The surface covered by this antibody Fv lay on a Mu-like prophage FluMu N-terminal domain-containing protein from Rhizobium. It comprised a glutamate-rich helical stretch bearing an arginine, together with nonpolar side chains from the helices and neighbouring strands. All structures and binding effects described here were predicted by computation, and none should be taken as an experimental finding.

The target sequence was: MAKAPTSSTEKTRRVPKIVVSAPGGPRRRAGYGFGPAETSFTEEQLGEAGETLIEAWRADPLLKVDVRIDEESEQETGNNDSQ

The starting Fv was: VH: QVQLQQSGPRLVRPSQTLSLTCAISGDSIKASFIYWSWIRQSPSRGLEWLGRTSYKSSWRNKYAVSVESRITVNPDTSRNQFTLQLNSVTPEDTALYYCARTGLIMTPSSESEYWGQGTLVTVSS VL: QSALTQPASVSGSPGQSITISCTGTSSEFGGNRPLHWYQQHPDKAPKVLLYEANKRISGVSSRFSGSKSGNTASLTISGLQAEDQADYHCQSSSLTKSTVFGGGTKLTVL

The two are predicted to dock like this:
């Protein structure tokens, strides 16, 4: 879900991230270790293996996988905001 | 608010190519973690997933085995829309066609799917 | 086998419980593929009702519940109401493989 942009002189953009946690304690899956605190990944950080990784993490009942949309500032480059 | 608006012909002759367009508003077709899909529905086969496209550094398509030799899903970034092309149609391709925006995953924070209004396509001479 | 198997129709009276089954092969259910249930009222697009077999979409009544065991998933509607009359579809989803739907079940509330 998109958040309303903050009121500022800078433009903001929506940055979707995959967030993973292991609420029951330390858990390794598909080469990554997780704990109760959320670990976040951008699509760039996941890379080519992203769908395979996400599918493996969601198959583990001890992992909680979600999508979070962050709003991040960016420098002005023109009049065009992303959709 | 994301909306999907479908357009295209409602009558196609056998052996021709069925082409439908899905125009997207409220989101970018290049949005991360999103699939842009085509699904059809007929009385004899129910809902049938046909395929999807997604953007991850480049466009990536996946198609149902039943139609993979005849189908192409084409994204159009400049118009923020995607098309279905289904070649060599027969009367068995008569169906109500939907486009849809689906999340890569469905979670408590990302439960929404968006479907177009549907286009009934009849394949008949 | 390209589609998941569902009964063509199910009926029940108001206040009763009914169950709709969805059966597939191990390839359609294996690897913990997410299984979703869609509700479709006449002349409308399907909408997700349950995801990952038993999780309700926000706003969906607790009268709707689901389970999955082996190669069969079940949707149960308790306290049946007239508004529940609709078509119900199961879907086996995948990020790396094809997504498939069941044949659909028409629920009639008598």
């Amino acid at each position: 879900m998109a958040k309303a942009p903050t009121s500022s002189t800078e433009k903001t953009r929506r940055v979707p991230k995959i967030v993973v946690s292991a609420p029951g304690g330390p858990r390794r899956r598909a080469g990554y270790g997780f704990g109760p605190a959320e670990t976040s990944f951008t699509e760039e950080q996941l890379g080519e293996a992203g769908e395979t990784l996400i599918e493996a993490w969601r198959a583990d009942p001890l992992l909680k996988v979600d999508v979070r949309i962050d709003e991040e500032s960016e420098q002005e480059t023109g009049n065009n905001d992303s959709q | 608010q994301v909306q999907l608006q479908q357009s295209g012909p409602r009558l196609v002759r056998p052996s021709q190519t069925l082409s439908l367009t899905c125009a997207i508003s409220g989101d970018s077709i290049k949005a991360s973690f999103i699939y842009w899909s085509w699904i059809r529905q007929s009385p004899s086969r129910g809902l049938e997933w046909l395929g999807r496209t997604s953007y991850k550094s480049s466009w990536r398509n996946k198609y149902a085995v039943s139609v993979e030799s005849r189908i192409t899903v084409n994204p159009d970034t400049s118009r923020n829309q995607f098309t279905l092309q289904l070649n060599s149609v027969t009367p068995e391709d008569t169906a109500l066609y939907y486009c849809a925006r689906t999340g890569l995953i469905m979670t408590p924070s990302s439960e929404s799917e968006y479907w177009g209004q549907g286009t009934l396509v009849t394949v008949s001479s | 086998q390209s589609a998941l198997t569902q009964p063509a129709s199910v009926s029940g009276s108001p206040g009763q419980s009914i169950t709709i089954s969805c059966t597939g092969t191990s390839s359609e259910f294996g690897g913990n593929r997410p299984l979703h249930w869609y509700q479709q009222h006449p002349d409308k697009a399907p909408k997700v009702l349950l995801y990952e077999a038993n999780k309700r979409i926000s706003g969906v009544s607790s009268r709707f519940s689901g389970s999955k065991s082996g190669n069969t998933a079940s949707l149960t509607i308790s306290g049946l109401q007239a508004e529940d009359q609709a078509d119900y579809h199961c879907q086996s989803s995948s990020l790396t493989k094809s997504t498939v739907f069941g044949g659909g079940t028409k629920l009639t509330v008598l």

Residues are numbered sequentially along each chain, without an antibody numbering scheme. Binder residues carry the prefix VH or VL, and unprefixed residues belong to the target. Each replacement was made in the working design, the best-ranked sequence up to that point.

VL E52W, in CDR-L2, was predicted to impair binding. The glutamate had formed a salt bridge with R58 on the target helix. With tryptophan, the complex could not be modelled reliably, so the new contacts and the cause of the loss remained uncertain. The starting Fv stayed as the working design.

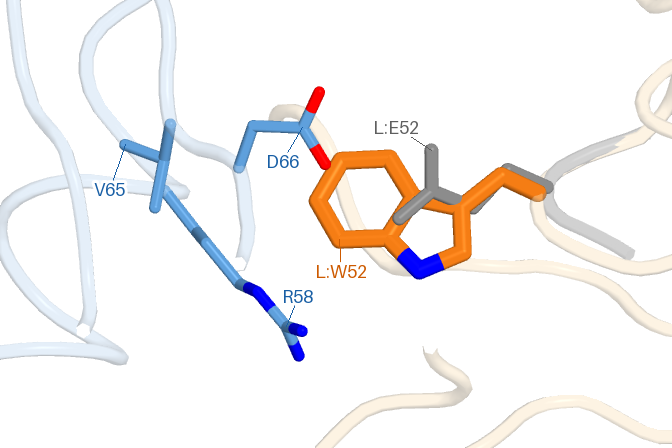
VL E52W near target R58, V65 and D66, with the old binder laid onto the new pose, the old side chain gray, the new one orange and target residues blue. Throughout, dashed lines are the polar contacts of just the one model drawn; only those that persist from model to model count as bonds in the text.

VH S28M, in CDR-H1, left the ranking about the same and was not kept. Neither serine nor the longer, nonpolar methionine made a persistent contact with the target.

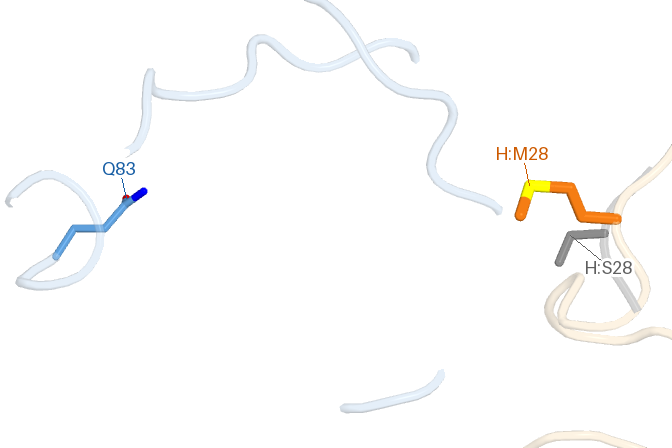
VH S28M with target Q83.

The design carrying VH R60I, in CDR-H2, ranked level with the working design and was set aside. Isoleucine gave up the arginine's salt bridge to the loop residue E48 and found no partner of its own. Elsewhere, VH K56 gained packing against E51, VH I105 against D66, and VL T96 a backbone hydrogen bond to E55. Either the bridge contributed little or these additions offset its loss.

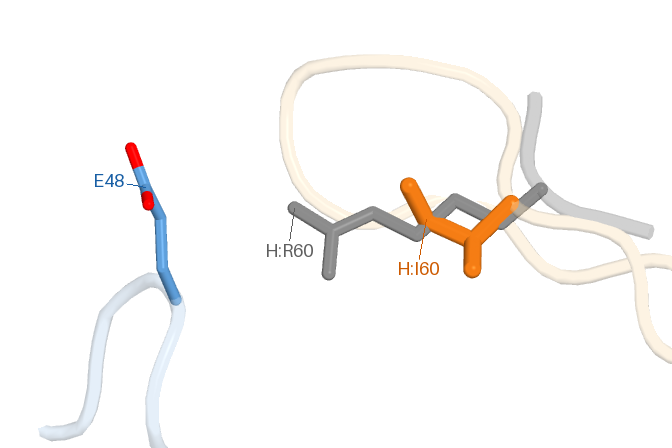
VH R60I with target E48.

VH S28A brought no predicted change and was also left behind. Alanine, like serine, had no lasting hold on the target, while VH I105 lost its packing against R58. The indifference to both alanine and methionine suggested that this CDR-H1 position added little to the interface.

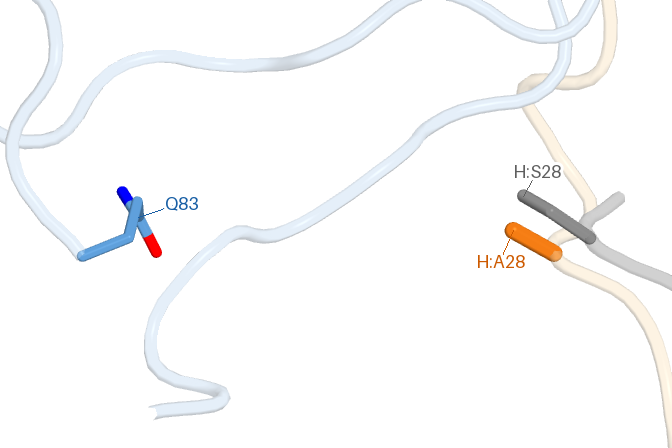
VH S28A with target Q83.

VH R60Y was expected to leave affinity much as it was, and arginine was retained. Tyrosine exchanged the salt bridge to E48 for a hydrogen bond, and the contacts of VH I105 with D66 and of the VL T96 backbone with E55 appeared again. A charged, a polar and a nonpolar side chain had thus fared alike here.

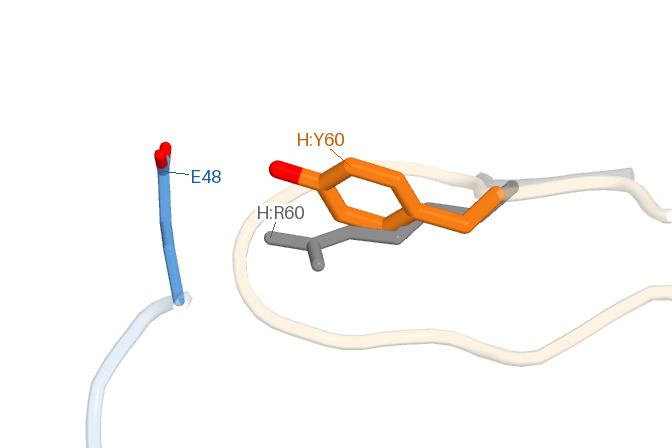
VH R60Y with target E48.

In CDR-L1, VL G31R ranked about equally with the working design and was not adopted. Glycine had only grazed A59, whereas arginine lay against A59 and P61, and VL T96 gained its backbone hydrogen bond to E55. The wider contact at the end of the helix brought no evident predicted benefit.

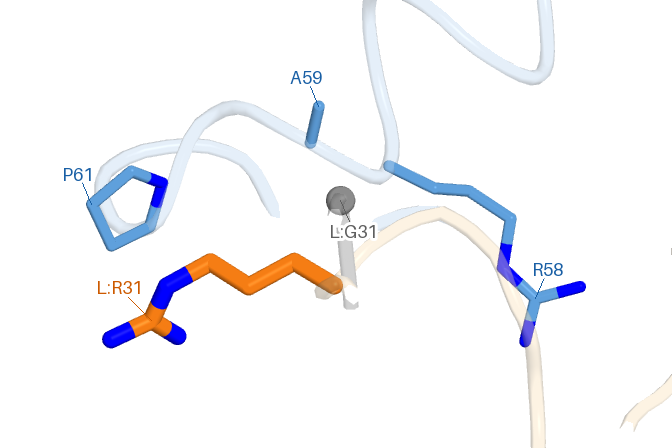
VL G31R near target R58, A59 and P61, with the old binder laid onto the new pose.

VL E52S was predicted to have little effect on binding, so the working design stood. Serine lost the salt bridge to R58 and made no stable contact, while VH I105 picked up D66 and the VL T96 backbone bonded to E55. Since the bridge could be spared, the earlier loss with tryptophan more plausibly reflected its bulk than the missing charge.

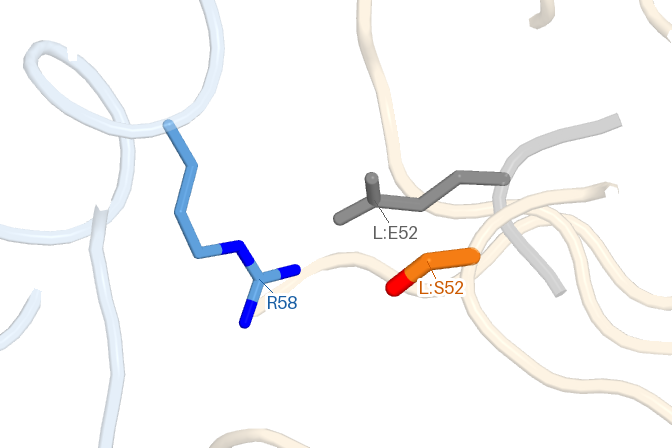
VL E52S with target R58.

VH I105L, in CDR-H3, gave neither a predicted gain nor a loss and was not carried forward. Isoleucine had rested against I18, I54, R58, V65 and V67, spanning helix and strands. Leucine released I18 and I54 but added D66, and VL L95 came to lie against R58. This largely nonpolar patch appeared to accept either branching pattern.

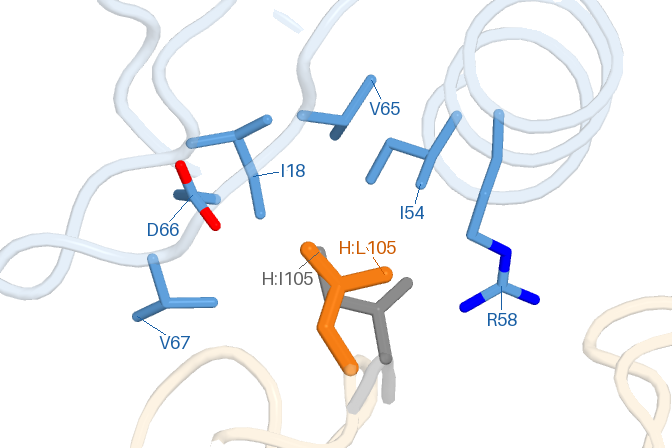
VH I105L among target I18, I54, R58, V65, D66 and V67.

VL P34S, in CDR-L1, was predicted to improve binding and entered the working design. Proline had made no sustained contact, whereas serine formed a hydrogen bond to R58. Packing along the helix also grew, with VH F33 reaching I54, VL N32 reaching E55 and VL L95 reaching R58. A small hydroxyl side chain probably suited the space beside the arginine, and removing proline may have let the loop settle, although these effects could not be separated.

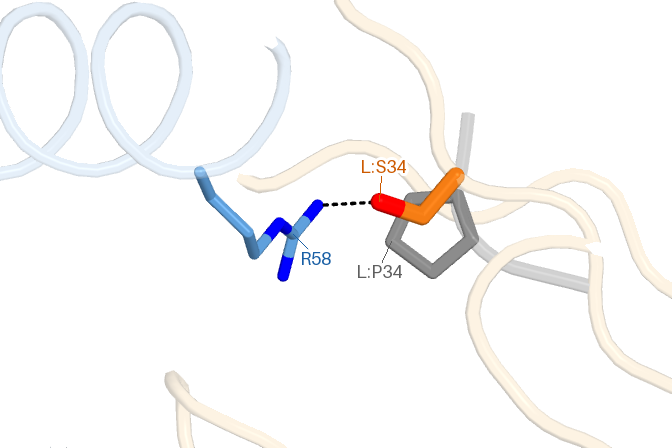
VL P34S with target R58.

With VH S32R, in CDR-H1, the ranking was essentially unchanged, and serine was kept. Both residues packed against P16, but arginine replaced the hydrogen bond to E43 with salt bridges to E43 and E44. The cost of desolvating the charges and ordering a long side chain may have cancelled their attraction.

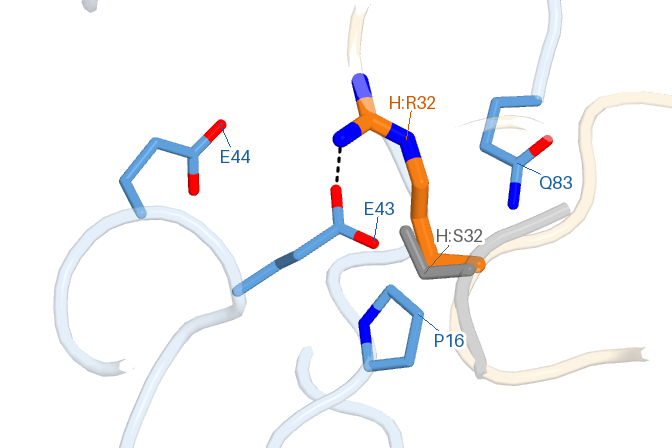
VH S32R near target P16, E43 and E44.

VL S34E ranked lower, and serine remained in the working design. Glutamate packed against R58 and formed a salt bridge in place of the hydrogen bond. VH F33 gained contact with T42, and VL T96 engaged E55 more extensively. However, VH F33 lost I54, VH I105 lost V65, and VH L104 lost a backbone hydrogen bond to R58. The larger, charged residue seemed to engage the arginine at the expense of the surrounding fit.

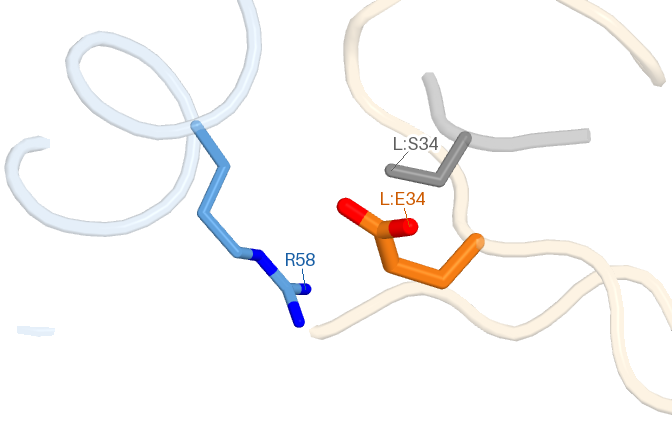
VL S34E with target R58.

VH L104F, in CDR-H3, produced a predicted gain and was carried forward. Phenylalanine preserved the leucine's backbone hydrogen bond to R58 and added packing against E51, which in turn lost its packing with VH Y35 and a salt bridge with VH R52. The broad ring may have covered the aliphatic part of this helical glutamate well enough to outweigh those losses.

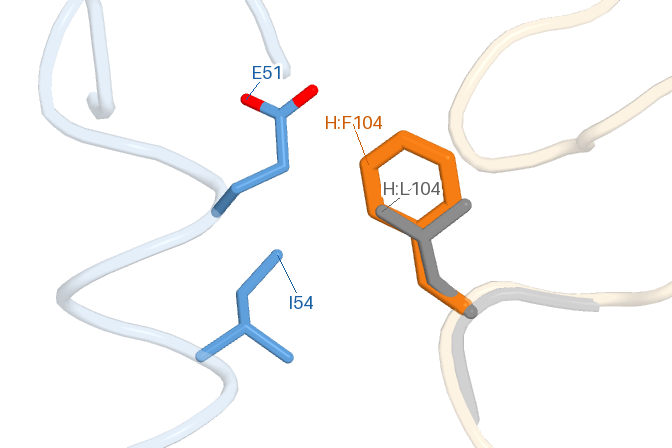
VH L104F near target E51 and I54.

In CDR-H2, VH S54Y was expected to enhance affinity and joined the working design. Serine had scarcely reached E51, whereas tyrosine both packed against it and formed a hydrogen bond, although VL L95 no longer touched it. The likely advantage was reach, since the ring could span the gap and present a hydroxyl to the glutamate.

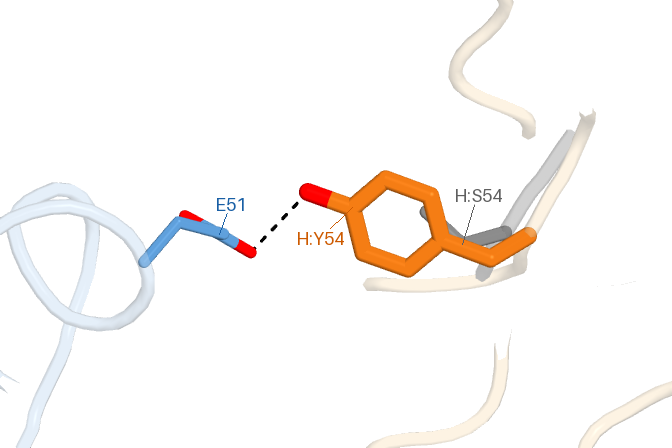
VH S54Y with target E51.

VH I105V ranked alongside the working design and was not retained. Isoleucine had by then contacted I54, R58, V65 and D66, while the shorter valine lay only against the strand segment of V65, D66 and V67. As with leucine, an aliphatic replacement shifted the contacts at no clear predicted cost.

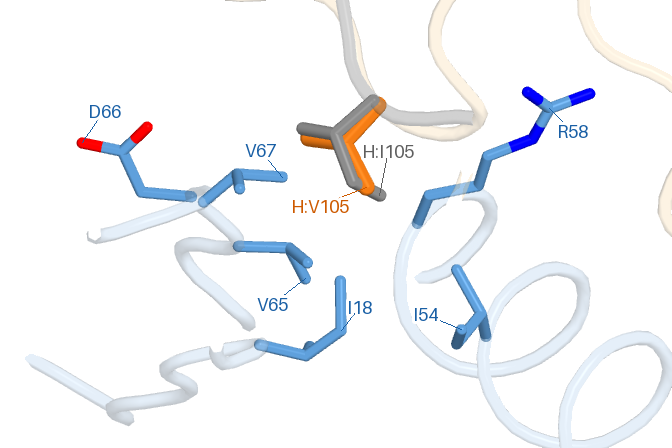
VH I105V among target I18, I54, R58, V65, D66 and V67.

VL F29M, in CDR-L1, made no appreciable difference to predicted binding and was dropped. Neither phenylalanine nor methionine engaged the target consistently, which was in keeping with the neutral result.

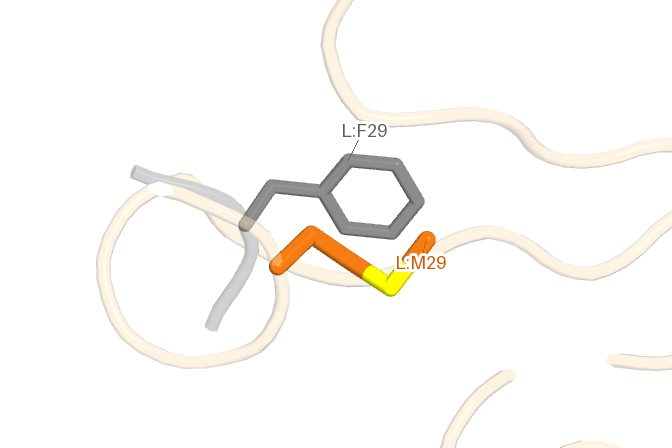
VL F29M, with no target residue close enough to be drawn.

VH T107E, in CDR-H3, left expected affinity about the same, and threonine stayed. Threonine had only brushed D66, and glutamate did no more than brush V67, so the added charge found no steady partner.

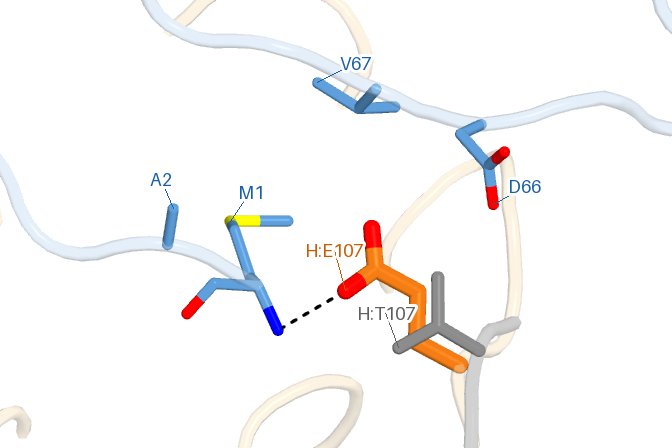
VH T107E near target M1, A2, D66 and V67.

VH F33I, in CDR-H1, caused a large predicted loss and was rejected. Phenylalanine had packed across P16, K17 and I18 on a strand and the helical residues E43, L46 and I54. Isoleucine kept P16, I18 and E43, adding V67 and a backbone hydrogen bond to E43, but lost K17, L46 and I54. Also lost were the VH S32 hydrogen bond to E43, the VH K56 salt bridge to E51 and the packing of VL L95 against R58. Renewed contacts with E51 from VH Y35, VH R52 and VL L95 did not compensate. The aromatic ring probably filled the space between strand and helices in a way that a smaller, branched side chain could not.

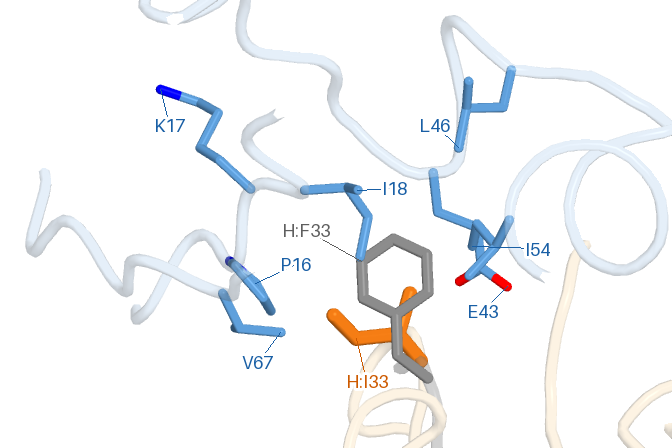
VH F33I among target P16, K17, I18, E43, L46, I54 and V67.

The best design overall combined VH S54Y/L104F with VL P34S. It ranked far higher than the starting Fv, and its interface was predicted with confidence.

Its sequence was: VH: QVQLQQSGPRLVRPSQTLSLTCAISGDSIKASFIYWSWIRQSPSRGLEWLGRTYYKSSWRNKYAVSVESRITVNPDTSRNQFTLQLNSVTPEDTALYYCARTGFIMTPSSESEYWGQGTLVTVSS VL: QSALTQPASVSGSPGQSITISCTGTSSEFGGNRSLHWYQQHPDKAPKVLLYEANKRISGVSSRFSGSKSGNTASLTISGLQAEDQADYHCQSSSLTKSTVFGGGTKLTVL

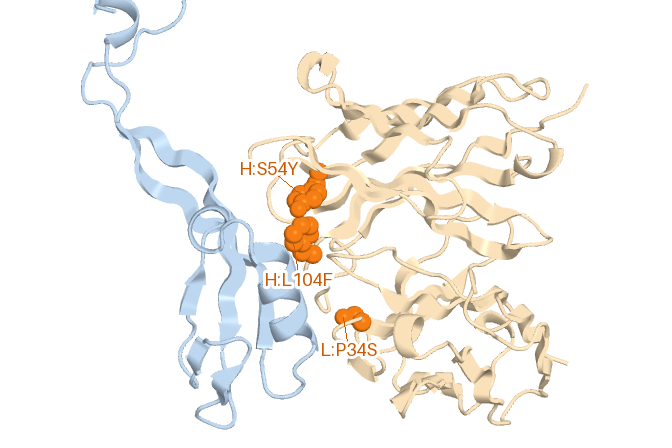
The whole final complex, with the target pale blue, the binder pale orange and the side chains of VH S54Y/L104F and VL P34S as orange spheres.

Taken together, the predictions favored aromatic packing combined with a small polar contact at the target arginine. Phenylalanine was preferred at VH 33, across the patch formed by P16, I18, L46 and I54. Around E51, the preferred residues were phenylalanine at VH 104 and the hydrogen-bonding tyrosine at VH 54, while beside R58 serine at VL 34 ranked above both proline and glutamate. VH 105 accepted isoleucine, leucine or valine against the V65 strand. VH K56 at E51, and VL N32, VL S94, VL L95 and VL T96 around E55, also supported the modelled interface, but their preferences were not tested.

The predictions argued against exchanging the ring at VH 33 for a smaller branched residue, placing glutamate at VL 34 or, with less structural support, introducing tryptophan at VL 52. They also gave little reason to pursue peripheral positions or salt bridges for their own sake, since removing the bridges from VH R60 or VL E52 could be tolerated and creating new ones at VH 32 or VL 34 brought no predicted gain.